# Design review: a minibinder for a bacterial SIS domain-containing protein

The target was a bacterial SIS domain-containing protein.

Target sequence: MNGEHFFHRYFETVAEKLDDIDPAELVRVAAMVRQACSSGNKVILVGNGGSAAMASHVAVDLTKTAGIRAVNFNEADLLTCFANDYGYENWVSKALEFYADPGDLVVLISSSGVSENMVNGAEQAAALGLTAITLSGFSPDNPLRQLGDLNLWVASDSYNTVEMTHHVWLLAVVDYLIEMDG

Starting binder: MTELEKLKLELIPLVARTRELLDARYEGGTPEIDAEILSVQAQQKVVVDKIQAQKAIDKAEKAAN

All structures and binding outcomes here were computed predictions, not assay results.

## K55Y

K55, on the binder's second helix, hydrogen-bonded to target N120 and formed a salt bridge with target E123. With tyrosine there, predicted binding moved downward, and the starting design remained the baseline. The mutant could not be placed reliably on the target. Losing the positive charge beside E123 was a plausible cause.

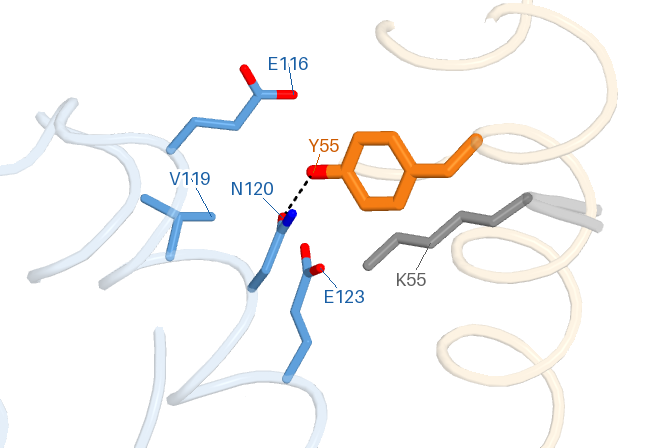
K55Y near target E116, V119, N120 and E123, with the old side chain gray, the new one orange and target residues blue. The close-ups each come from a single predicted structure, whose polar contacts are dashed; the text goes by what most predictions agree on, which may be fewer bonds.

## K55A

Alanine replaced the same lysine, the partner of target N120 and E123. Once this mutation was made, the binder was expected to grip more loosely than the baseline, so K55 stayed. The bound arrangement was again uncertain. Both a large and a small neutral residue had fallen short, suggesting that lysine's charge and reach mattered more than bulk.

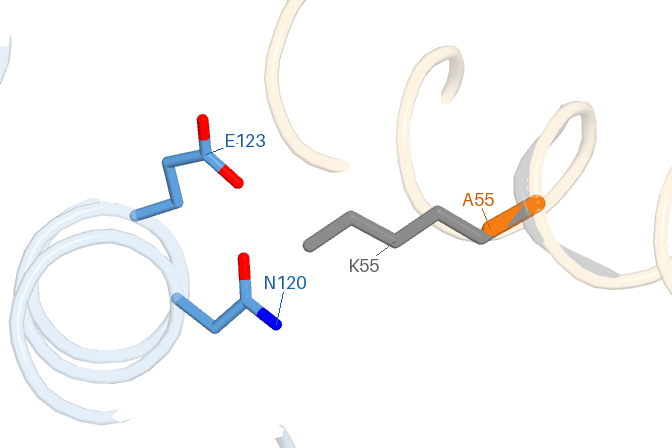
K55A laid onto the baseline's pose, beside target N120 and E123.

## V15P

V15, on the binder's first helix, rested against target L147. The proline mutant was predicted to bind less tightly than the baseline and was dropped. No dependable model of the complex emerged. Proline cannot donate a backbone hydrogen bond, so it may have distorted the helix as well as disturbing a hydrophobic contact.

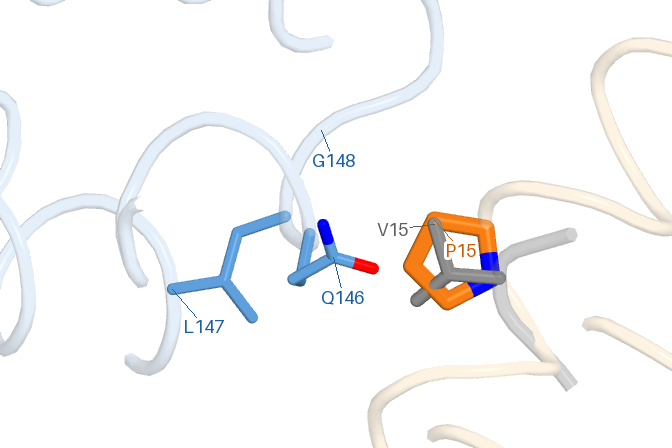
V15P laid onto the baseline's pose, beside target Q146, L147 and G148.

## Y26F

Y26, on the binder's first helix, lay against target R28. With phenylalanine, predicted affinity rose, and this mutant became the baseline. The ring still met R28, suggesting that the hydroxyl was dispensable. Binder K45 gained a hydrogen bond to the backbone of target A127, and binder V48 reached target A126, while binder I12 eased away from target Q146. The benefit may have come from this resettling of the helices.

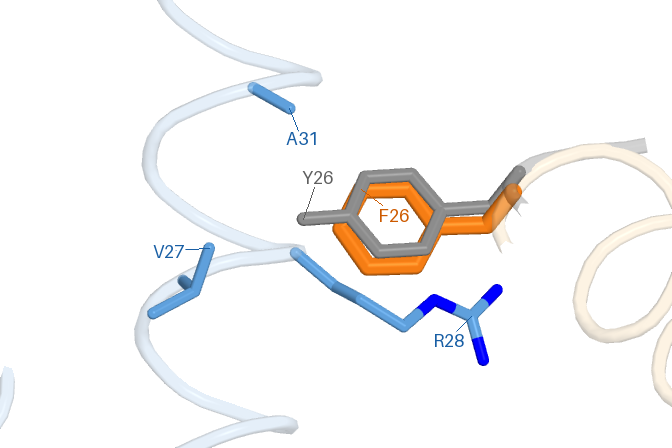
Y26F with target V27, R28 and A31.

## R19W

R19, on the binder's first helix, hydrogen-bonded to the backbone of target R145, L147 and G148 and leaned on target D149. The change to tryptophan seemed to hurt predicted binding badly, and it was discarded. The mutant had no well-defined bound position. Arginine can donate hydrogen bonds to several carbonyls where a helix ends in a loop, which a bulky indole probably could not match.

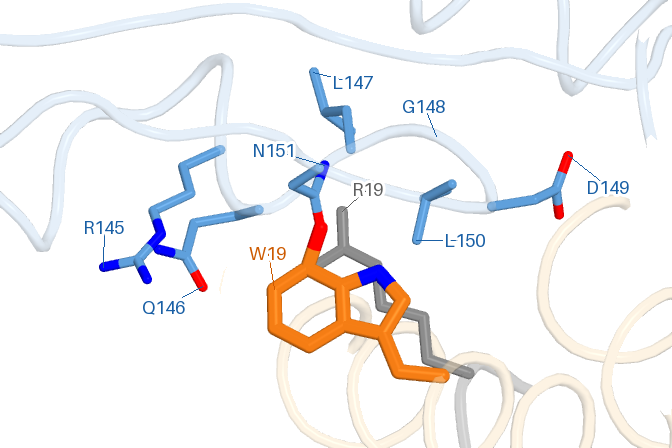
R19W beside the target stretch from R145 to N151.

## L22M

L22, on the binder's first helix, sat against target D149. Methionine sent computed binding downward, leaving the baseline unchanged. M22 still touched D149, binder F26 reached target A31, and binder Q52 hydrogen-bonded to target Q124. However, binder K45 lost its bond to target A127, and binder V48 left target A126. Those losses may have outweighed the gains, since methionine offered the aspartate no better chemistry.

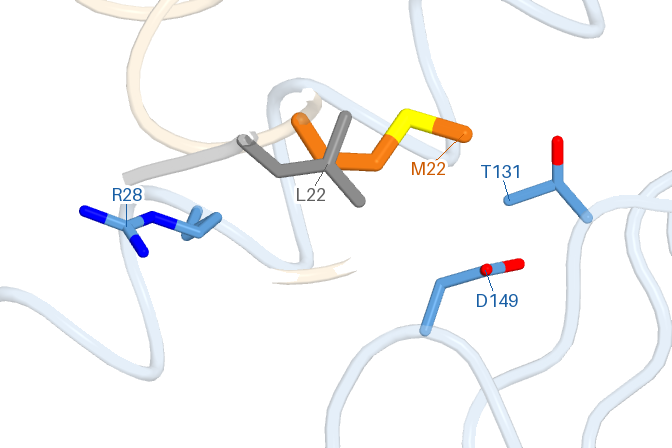
L22M with target R28, T131 and D149.

## I12Q and V48Y

The binder's I12, on the first helix, only grazed target Q146, while its V48, on the second, nestled against target A126 and A127. With both mutations made, the modelled grip was far looser than the baseline's, and neither was kept. No trustworthy bound structure resulted. Tyrosine may have been too large for the close fit against the alanines, but its effect could not be separated from that of I12Q.

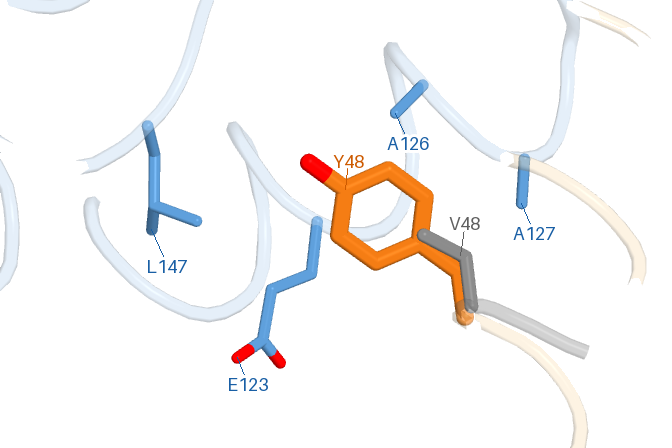
V48Y with target E123, A126, A127 and L147.

## L22K

Binder L22 presented a hydrocarbon side chain to the acidic target D149. The lysine mutant was predicted to bind more tightly than the baseline and replaced it. K22 kept the packing, added a salt bridge to D149 and hydrogen-bonded through its own backbone to target R28.

Elsewhere, binder I12 and F26 met target Q146 and A31 respectively, and binder Q44 hydrogen-bonded to the backbone of target A126. The K45 and V48 contacts lost with methionine were lost here too. That comparison pointed to the charge pairing as the likely advantage.

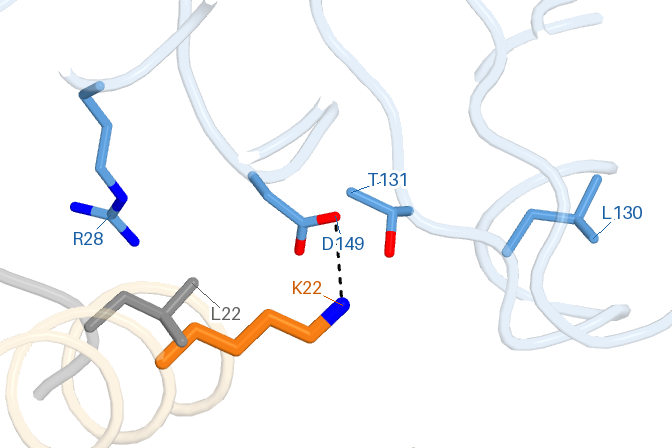
L22K with target R28, L130, T131 and D149.

## P13E and K45R

The binder's P13, on the first helix, had no consistent target contact, and its K45, on the second, touched target A127. The double mutant's computed affinity climbed above the baseline, and both mutations were carried forward. E13 likewise made no lasting contact. R45 lay against A127 and hydrogen-bonded to its backbone, while binder L11 gained contact with target E123. Arginine's bond, a more regular helix without proline, or both could have been responsible.

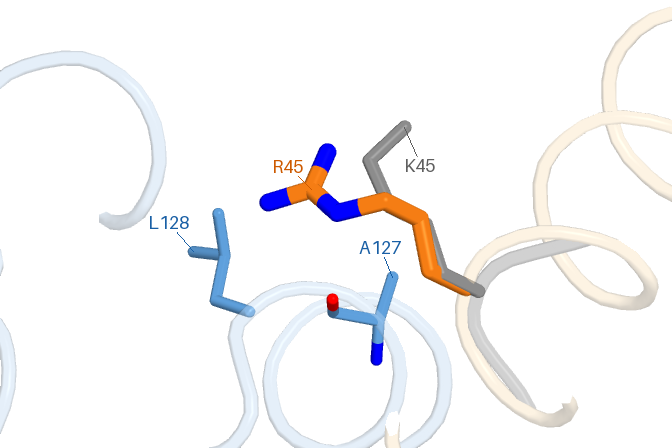
K45R with target A127 and L128.

## D23R and Q44E

D23, on the binder's first helix, formed a salt bridge with target R28. Q44, on the second, touched target A126 and hydrogen-bonded to its backbone. Together the mutations appeared to do great harm to predicted binding, and the baseline stood.

R23 paired with target E25 but pressed against the like-charged R28, and binder K22 lost its backbone bond to R28. E44 only brushed A126. Charge repulsion and the lost hydrogen bonds were both plausible contributors.

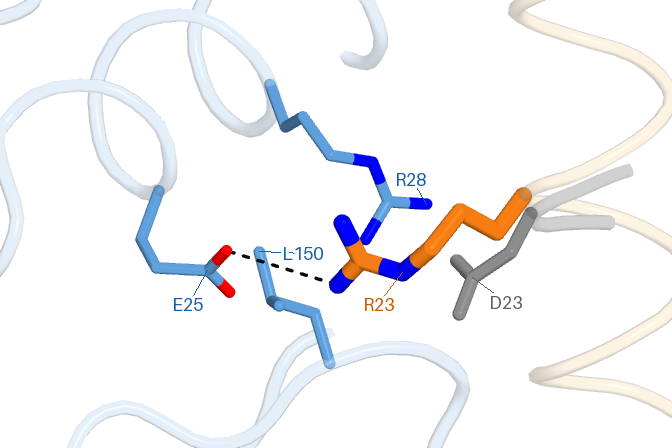
D23R with target E25, R28 and L150.

## K22L and F26Y

These mutations restored the starting residues at binder K22, which engaged target D149 and R28, and binder F26, which covered target R28 and A31. Predicted binding went steeply downward, so K22 and F26 stayed.

L22 retained only its packing against D149, and Y26 touched only R28. Binder L11 lost target E123, and binder Q44 lost target A126. The result agreed with the earlier single mutants, although it did not show how the cost was shared.

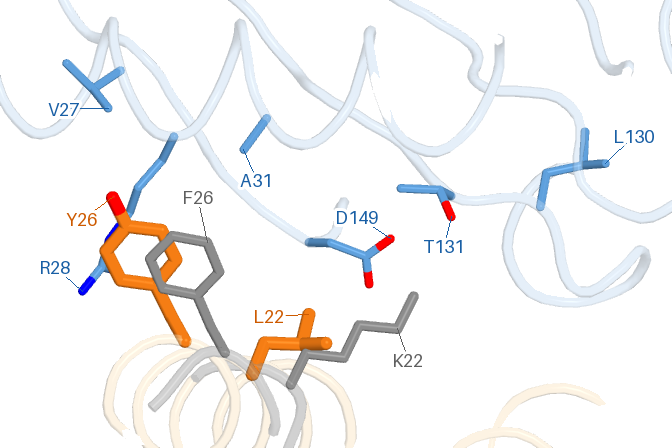
K22L and F26Y with target V27, R28, A31, L130, T131 and D149.

## R19Y and K59R

Binder R19 held the backbone of target R145, L147 and G148, whereas K59, on the binder's second helix, had no regular partner. With both replaced, the binder was expected to hold on far more loosely than the baseline, and the pair was set aside. Its placement on the target was unresolved. The resemblance to R19W made the loss of R19 the likelier cause, though K59R was not tested alone.

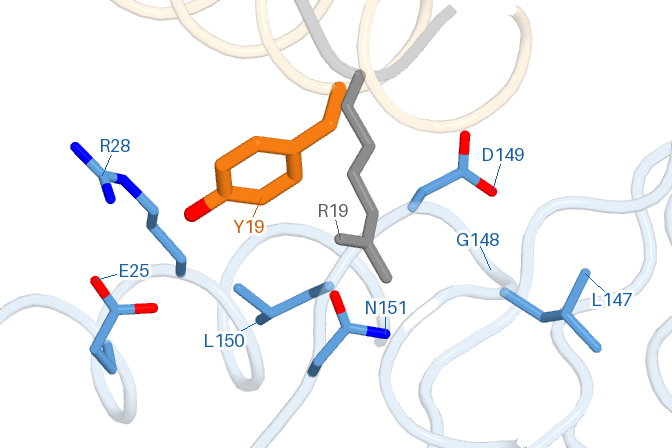
R19Y with target E25, R28 and L147 through N151.

## Q44M

Binder Q44 rested on target A126 and hydrogen-bonded to its backbone. The methionine mutant was predicted to bind about as tightly as the baseline, which was retained. M44 lacked the hydrogen bond and scarcely reached A126, suggesting that this contact contributed little. By inference, D23R became the stronger suspect in the earlier pair, although glutamate at binder position 44 could have carried its own penalty.

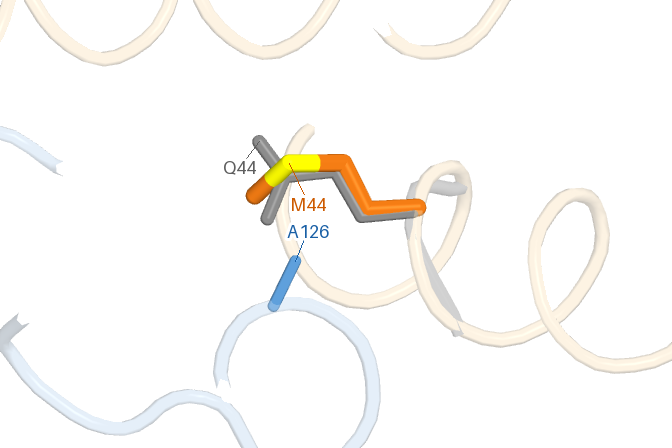
Q44M beside target A126.

## K22E

Binder K22 formed a salt bridge with target D149 and bonded through its backbone to target R28. With glutamate, modelled affinity sank far below the baseline, and lysine was kept. E22 put a negative charge close to D149, and binder Q44 lost its hydrogen bond to target A126. Electrostatics plausibly explained the broad pattern here: the positive residue was favored over the neutral ones, and the negative one was heavily penalized.

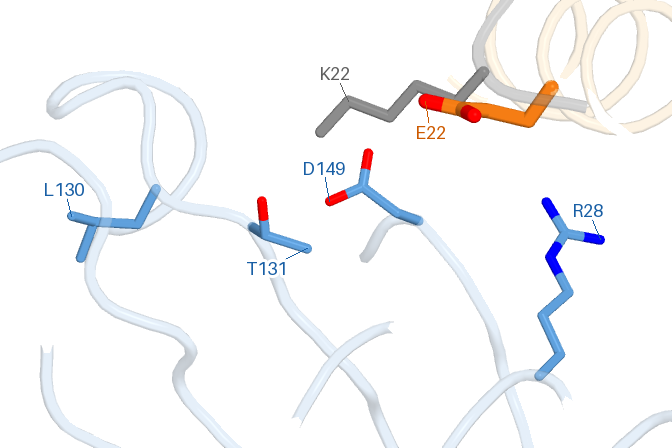
K22E with target R28, L130, T131 and D149.

## D23E

Binder D23 was paired with the positive charge of target R28. The change to glutamate seemed to make no real difference to predicted binding, and D23 stayed. E23 preserved the salt bridge, though binder K22 lost its backbone bond to R28. Charge apparently mattered more here than side-chain length.

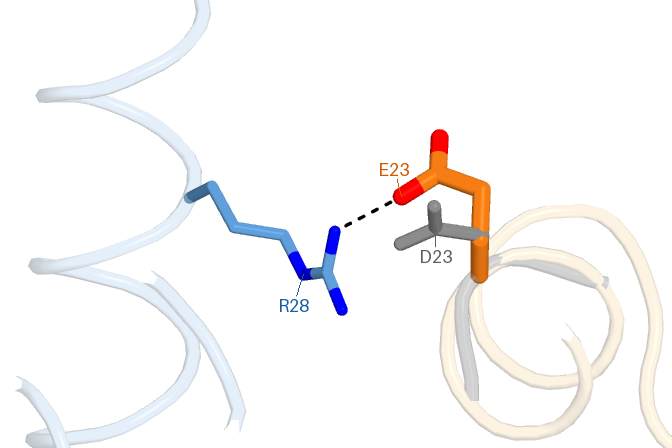
D23E beside target R28.

## The resulting design

The best design carried Y26F, L22K, P13E and K45R, and it was predicted to bind far better than the starting binder, with a confidently modelled interface.

Final binder: MTELEKLKLELIELVARTRELKDARFEGGTPEIDAEILSVQAQQRVVVDKIQAQKAIDKAEKAAN

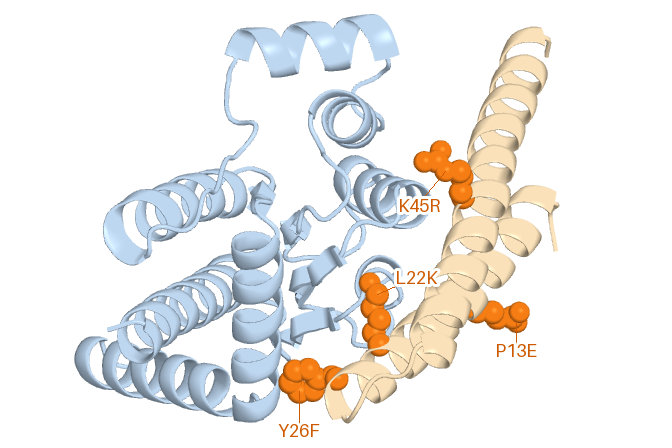
The whole final complex, with the target pale blue, the binder pale orange and side chains that differ from the start as orange spheres.

## What this target wanted

On the binder's first helix, the predictions favored arginine at 19 for the backbone of target R145, L147 and G148, and lysine at 22 for target D149. They also favored either acidic residue at 23 for target R28, and phenylalanine at 26 against target R28 and A31. Binder L11, I12 and V15 supplied hydrophobic packing around target Q146 and L147, and binder K8 paired with target E123.

On the second helix, the predictions favored lysine at 55 for target N120 and E123. Compact V48 fitted against target E123 and A127, and binder Q52, never mutated, hydrogen-bonded to target Q124. Arginine at 45 bonded to the backbone of target A127, though its benefit was seen only alongside P13E. Binder position 44 tolerated methionine.

The predictions argued against aromatics at binder position 19, an acid at 22, neutral replacements at 55 and proline at 15. A positive charge at 23 and a bulky ring at 48 also looked worth avoiding, on the weaker evidence of double mutants.